Designing a nanobody against a DUF6314 protein from Simkania

The site on this DUF6314 domain-containing protein from Simkania posed a problem of mixed chemistry. Its strands and loops placed arginines and lysines among aromatic and aliphatic side chains, so a binder had to cover greasy surface without stranding charges away from water.

Target sequence: MKQQELAGQWTLSRKVFDRERKLVGGMWGTVMFEEIDENQLLYQETVWNISGESTRFLARQTYLYLFNEEGIEIHRHGKKQDVPFLTLPYGKKVVDGHYSCKPDLYALRWVWVNAHLFYTRFSVKGIRKDHTLETLFRR

Starting nanobody: EVQLVESGGGLVQAGESLRLSCAASGSLTDLAVMGWYRQPPGKQREGVAAINGDGETDYAESVKGRFAISKANAKNTVYLQMNSLRPEDTAVYYCKVYDQFDLYWGQGTQVTVSS

The two are predicted to dock like this:
């Protein structure tokens, strides 16, 4: 159900906030949720900065979404050995996931608005990190 | 946990060259975007150059043709070759890494270009 609602291409816009909740960056781009197995989506985003920064860059990010009976496991997809796990319970509109990697705390809030619109807030807090990414997905 | 260490800054004369290095300690994915920002005296921090996981690069207009960004394979190190330096390039130069959900900044290295 949610897997089929996510599958396919979305446009995204992302705001980056610092420790003081100041807007310090922005990105625009696309993401593809590619079906790679019956219970798996490969999340593939391609983004450019949009905040009026003096440079423009192209970034790609990849995550694996595993759909099981209890919820969605989100894995960092790449060469890292110790990939942090975020787990989102199934839910109607708002769900939250957390991951702790000693002193760093990660929080993901997922807000499902409708079949064409959802929002995420991803926060990282630690000794040397304190930032929030707010992303709007449309199609 | 990733830490960024910049090196290579210093004092040079206009027209000379410097090479900055930024080594990342810890694990980064192959998708990490690495780049350089600078903060001139009394001004806002501005982007200088960036390189992504595929090796694609971008530059601020003010440095195109003079600066070159590169990275070392398998070393998690990014370099900024700065040629034909001008007094206007005087700034604290910061390394930045964006890797999936993580954003890292270095502590900065001073570059001073005297006329």
């Amino acid at each position: 159900m949610k897997q089929q609602e996510l599958a396919g291409q979305w446009t995204l816009s992302r705001k980056v906030f610092d420790r003081e909740r100041k807007l310090v960056g922005g990105m625009w781009g696309t993401v593809m949720f590619e079906e790679i197995d019956e219970n798996q989506l490969l999340y593939q985003e391609t983004v450019w900065n949009i905040s009026g920064e003096s440079t423009r860059f192209l970034a790609r990010q990849t995550y694996l979404y595993l759909f099981n009976e209890e919820g969605i496991e989100i894995h960092r997809h790449g060469k890292k050995q110790d990939v942090p796990f975020l787990t989102l319970p199934y839910g109607k509109k708002v769900v939250d996931g957390h991951y702790s990697c000693k002193p760093d705390l990660y929080a993901l809030r997922w807000v499902w608005v409708n079949a064409h619109l959802f929002y995420t807030r991803f926060s990282v807090k630690g000794i040397r990190k304190d930032h929030t990414l707010e992303t709007l997905f449309r199609r | 946990e990733v830490q960024l260490v910049e090196s290579g800054g210093g004092l040079v004369q206009a027209g000379e060259s410097l090479r900055l290095s930024c080594a990342a300690s810890g694990s980064l994915t192959d998708l990490a975007v690495m780049g350089w920002y600078r903060q001139p005296p009394g001004k806002q921090r501005e982007g200088v150059a960036a390189i992504n996981g595929d090796g694609e690069t971008d530059y601020a207009e003010s440095v195109k043709g003079r600066f070159a960004i590169s990275k070392a394979n398998a070393k998690n190190t990014v370099y900024l070759q700065m040629n034909s330096l001008r007094p206007e390039d005087t700034a604290v130069y910061y390394c930045k890494v964006y890797d999936q959900f993580d954003l890292y900044w270095g502590q900065g290295t001073q570059v001073t270009v005297s006329s």

All structures and outcomes here were computed, and real molecules may behave differently. Numbering runs sequentially along each chain, without an antibody scheme. Mutations always refer to the nanobody, and each design was built on and compared with the best so far, the incumbent.

Design 1. L31E+F101D changed CDR1's Leu31, which lay against target Arg60, Gln61 and Thr62, and CDR3's Phe101, which contacted target Tyr63 and Phe122. Predicted binding improved, making this the incumbent. In a shifted pose, Asp101 formed a salt bridge with target Arg14 and hydrogen bonds to Gln61 and Tyr63, despite nearby Glu45. Glu31 touched only target Arg60. Satisfying those polar groups plausibly helped, though neither mutation was tested alone.

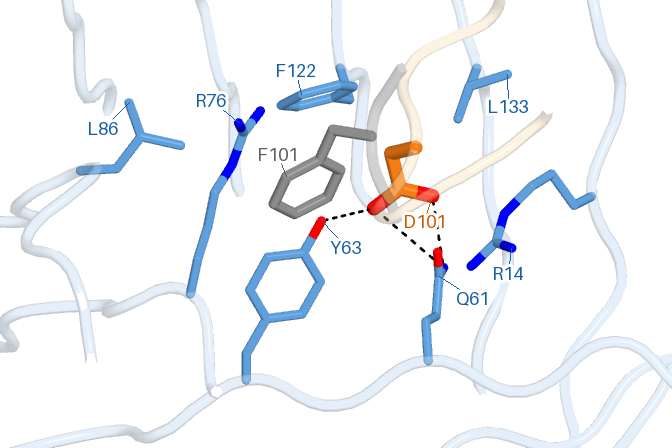
F101D near Arg14, Gln61 and Tyr63, with the old side chain gray, the new one orange and target residues blue. Throughout, dashed lines are the polar contacts of just the one model drawn; the text counts only contacts that most of the models share.

Design 2. T57M+L103T altered Thr57 in CDR2, which grazed target Phe57, and Leu103 in CDR3, which rested on target His131. The predicted loss was large, and no reliable pose emerged. Short, polar threonine may have covered His131 poorly, but Met57 could also have been responsible.

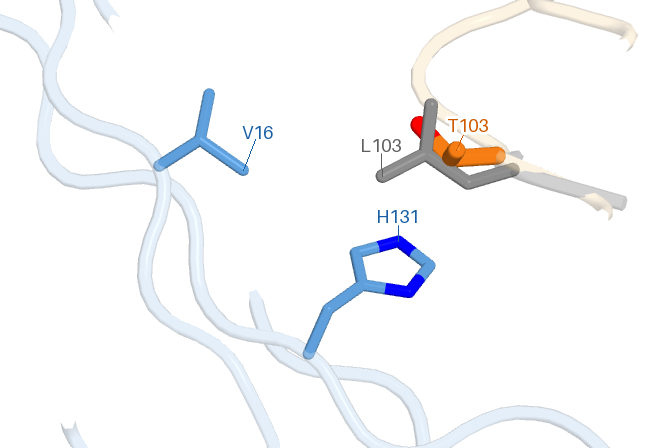
L103T beside target Val16 and His131.

Design 3. I51L+D54S replaced two CDR2 residues: Ile51, marginally touching target Phe57, and Asp54, paired with target Arg60. Predicted binding was essentially unchanged, and the incumbent stayed. Neither new residue held a steady contact, suggesting that this salt bridge contributed little.

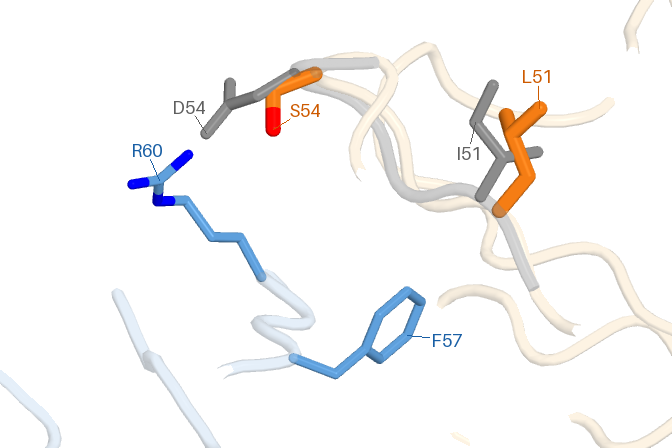
I51L+D54S with target Phe57 and Arg60.

Design 4. V33M+E56I changed CDR1's Val33, seated on target Phe57 and Ala59, and CDR2's Glu56, which brushed target Arg56, Phe57 and Leu58. The calculation showed no clear preference, so neither was kept. Met33 retained only the Phe57 contact, and Ile56 skimmed target Arg56. The added hydrophobic bulk apparently found nothing more to cover.

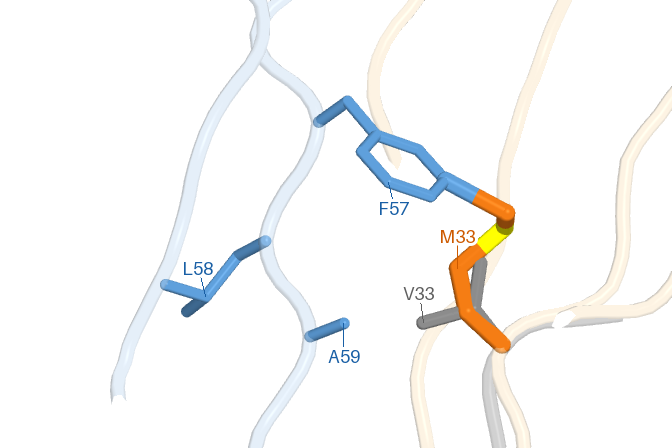
V33M near target Phe57, Leu58 and Ala59.

Design 5. D58E+D101A lengthened CDR2's Asp58, which leaned on target Phe57, and truncated Asp101, the partner of target Arg14, Gln61 and Tyr63. Predicted binding was reduced. Glu58 additionally reached target Arg56, but Ala101 kept only its contact with target Phe122 and backbone bond to His131. Losing the carboxylate's interactions was a likely cost, although binder Asn52 also lost its hold on target Leu58.

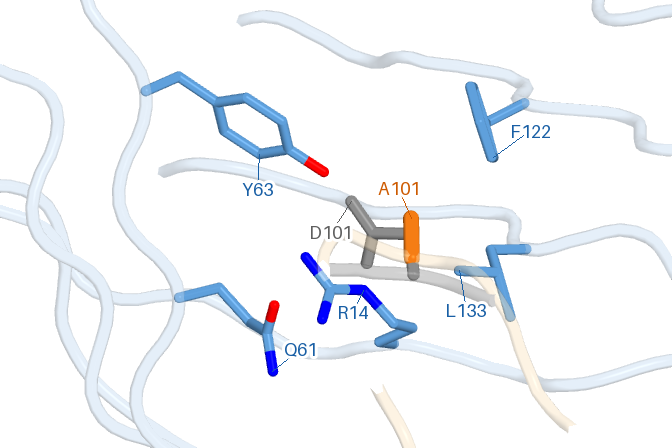
D101A with target Arg14, Gln61, Tyr63 and Phe122.

Design 6. D30H+D101R removed two salt-bridging acids: CDR1's Asp30, paired with target Lys79, and Asp101, paired with target Arg14. The calculation disfavored this. The pose moved, and His30 had no stable partner. Arg101 reached target Glu45 and Tyr43 but sat close to Arg14, so repulsion there, or the lost Lys79 pairing, may have outweighed the new bonds.

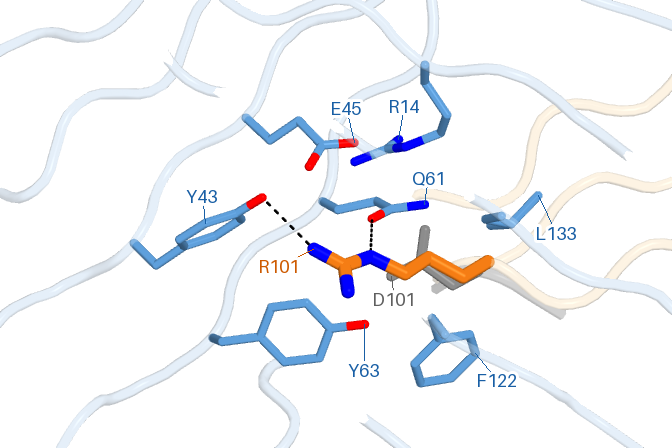
D101R among target Arg14, Tyr43 and Glu45.

Design 7. D101E+D102L extended Asp101, beside target Arg14, and replaced its CDR3 neighbor Asp102, which bridged target Arg76 and Lys129 and hydrogen-bonded to Tyr106. Predicted binding fell sharply, with no dependable pose. Leucine could not have compensated those positive charges, and the longer Glu101 may also have fitted poorly.

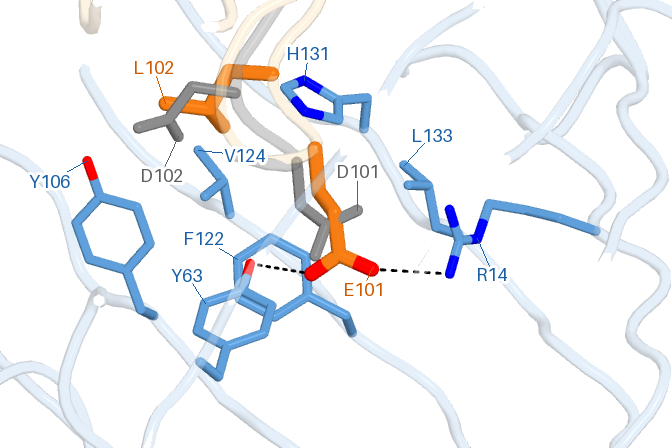
D101E+D102L near target Arg14, Tyr63, Tyr106 and His131.

Design 8. T29S+L103M changed CDR1's Thr29, which had no persistent contact, and Leu103, on target His131. A predicted gain made this the incumbent. Met103 touched target Val16 as well as His131, perhaps because its flexible chain reached farther. Ser29 remained unengaged, but an indirect effect was possible, since nearby binder Glu31 gained a hydrogen bond to the backbone of target Thr62.

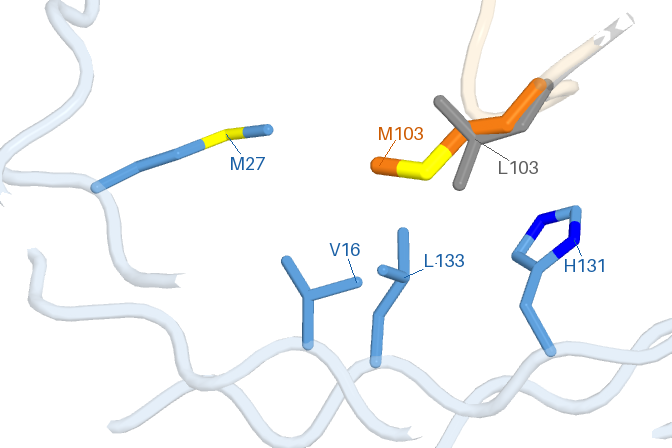
L103M with target Val16, Met27, His131 and Leu133.

Design 9. D101Y+D102K replaced the acids facing target Arg14 (Asp101) and target Arg76 and Lys129 (Asp102). The calculation strongly disfavored the pair and found no convincing pose. Lys102 would have brought positive charge into an already positive patch, while Tyr101 may have crowded its site.

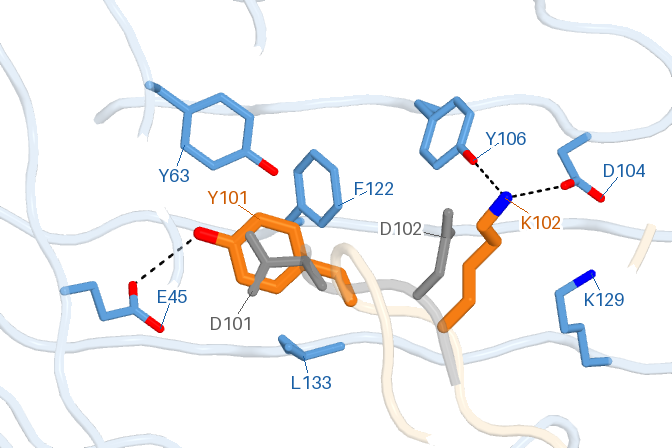
D101Y+D102K near target Glu45, Tyr63, Tyr106 and Lys129.

Design 10. D54L+D102P removed the salt bridges from Asp54 to target Arg60 and from Asp102 to target Arg76 and Lys129. A large predicted loss followed, and the pose became uncertain. Because Asp54 had been dispensable in design 3, suspicion fell on proline, which lacked the charge and could have distorted CDR3.

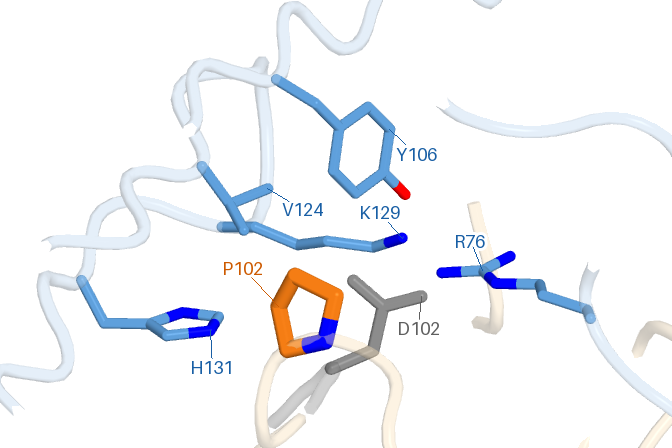
D102P laid onto the earlier design's pose, with target Arg76, Tyr106 and Lys129.

Design 11. E31D+Y98L shortened Glu31, hydrogen-bonded to target Thr62, and replaced CDR3's Tyr98, which bonded to target Arg14 and Gln61 and covered Met27 and Ala59. Predicted binding was greatly reduced, without a trustworthy pose. Leucine lacked tyrosine's ring and hydroxyl, and aspartate had less reach, but their effects could not be separated.

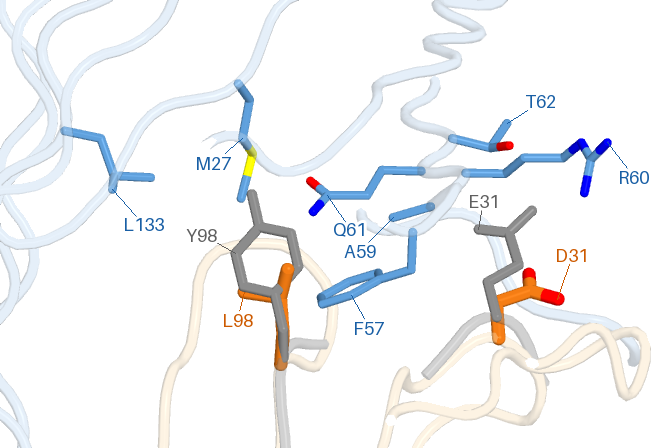
E31D+Y98L with target Met27, Ala59, Gln61 and Thr62.

Design 12. Y98T+Q100H changed Tyr98 again, with its bonds to target Arg14 and Gln61, together with CDR3's Gln100, which lay on target Arg76 and bonded along the Gln61–Tyr63 strand. The calculation favored this design, and it became the incumbent. Thr98 made no steady contact, while His100 lay against target Tyr63 and Arg76. The pose shifted, bringing framework Tyr37 onto target Phe57 and Gly47 to target Ser51, while Asp101 lost its salt bridge. The histidine ring and new framework contacts may have compensated for the losses.

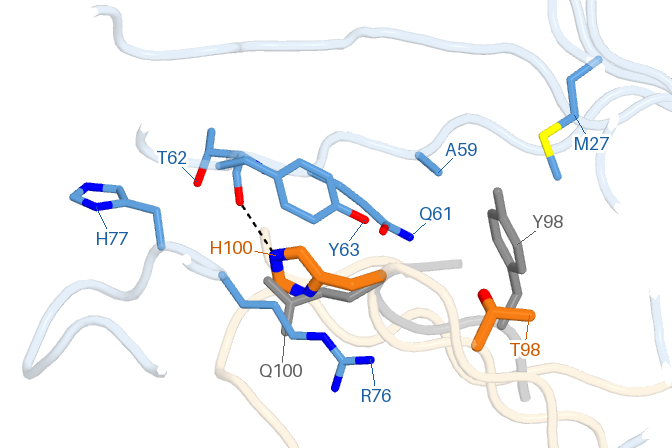
Y98T+Q100H near target Met27, Gln61, Tyr63 and Arg76.

Design 13. A50L+T98I enlarged CDR2's Ala50, which touched target Phe57, and the unengaged Thr98. The result was a predicted loss. Leu50 still met Phe57 and Ile98 scarcely reached target Gln61, but the framework contacts of Tyr37 and Gly47 vanished. Leucine may have wedged that edge of the interface apart.

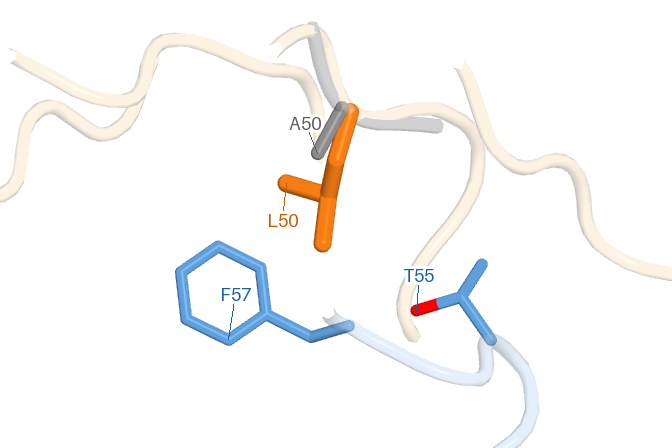
A50L beside target Thr55 and Phe57.

Design 14. V33T+T98Y made Val33, on target Ala59, more polar and returned tyrosine to position 98, where threonine lacked a partner. Predicted binding improved, giving a new incumbent. Thr33 only grazed the target, whereas Tyr98 recovered its bonds to target Arg14 and Gln61 and its cover of Met27 and Ala59. That recovery was the likelier cause, suggesting that design 12 had gained despite losing tyrosine.

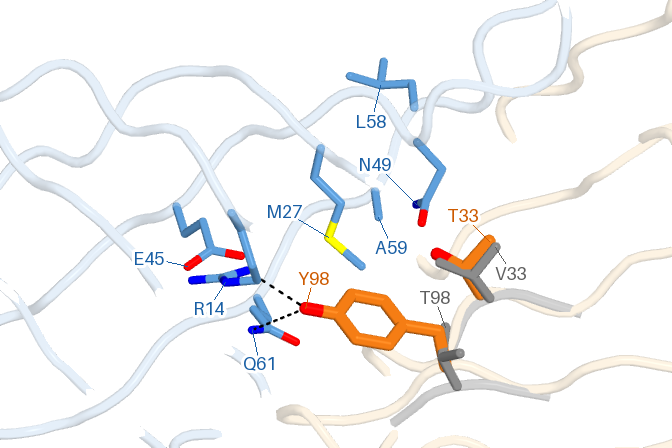
V33T+T98Y with target Arg14, Met27, Ala59 and Gln61.

Design 15. N52D+D101F changed CDR2's Asn52, bonded to the backbone of target Leu58, and Asp101, again paired with target Arg14. Predicted binding dropped steeply. Asp52 traded its backbone bond for a salt bridge to target Arg60, while binder Glu56 lost its own. Phe101 contacted target Tyr63, Phe122 and Leu133 but gave up the carboxylate's bonds. Together with design 1, this suggested that hydrophobic contact was a poor substitute there.

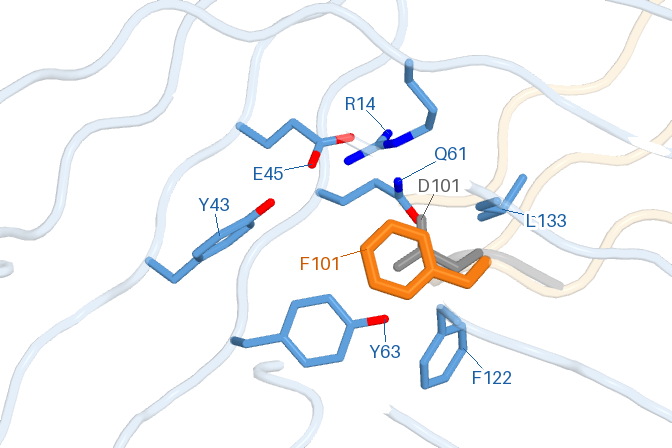
D101F among target Arg14, Tyr63, Phe122 and Leu133.

Design 16. E31D+H100Q shortened Glu31, bonded to target Thr62, and reverted His100, which lay against target Tyr63 and Arg76. The calculation preferred the incumbent. Asp31 kept the Thr62 bonds, but Gln100 lost the packing against Tyr63, and binder Asp30 lost its bond to target Lys79's backbone. This was consistent with a benefit from histidine's ring, without isolating it.

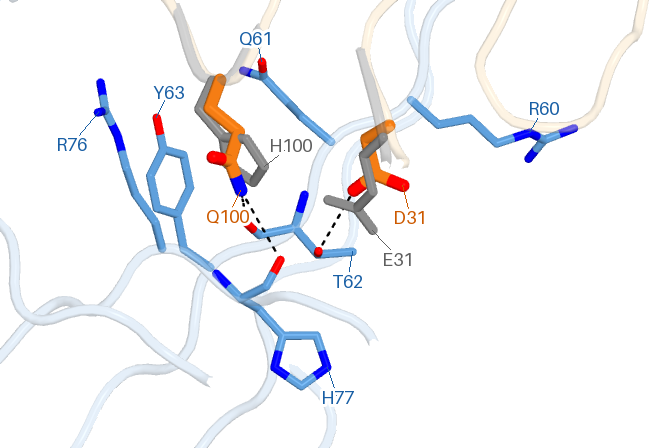
E31D+H100Q with target Arg60, Thr62, Tyr63 and Arg76.

Design 14 was the best overall, carrying T29S+L31E+V33T+Q100H+F101D+L103M. Its modelled interface was confident, and its predicted binding was far better than the starting design's.

Final sequence: EVQLVESGGGLVQAGESLRLSCAASGSLSDEATMGWYRQPPGKQREGVAAINGDGETDYAESVKGRFAISKANAKNTVYLQMNSLRPEDTAVYYCKVYDHDDMYWGQGTQVTVSS

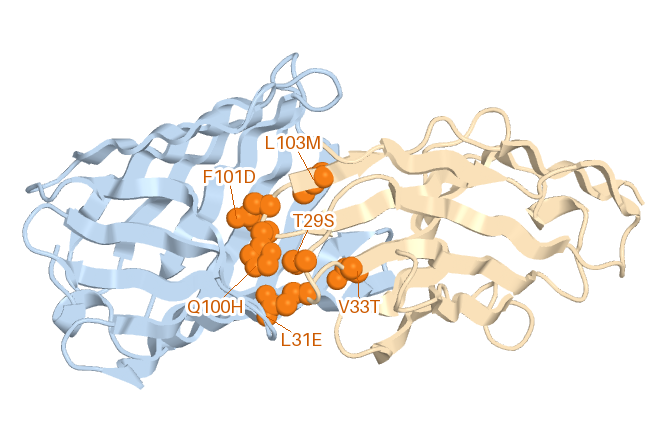
The final complex, with the target pale blue, the nanobody pale orange and side chains differing from the start as orange spheres.

The predictions favored a CDR3 that combined aromatic cover with precisely placed acids: Asp101 facing target Arg14, Gln61 and Tyr63, and Asp102 between target Arg76 and Lys129. Around these, they preferred Tyr98 over target Met27 and Ala59, His100 against target Tyr63 and Arg76, and flexible Met103 on target Val16 and His131. Binder Glu31 at target Thr62 and a small residue at binder position 50, beside target Phe57, supported that core, whereas the Asp54 salt bridge appeared optional. Although mutations always came in pairs, the calculations argued against positive or hydrophobic replacements for either CDR3 aspartate, proline at 102, and extra bulk at 50.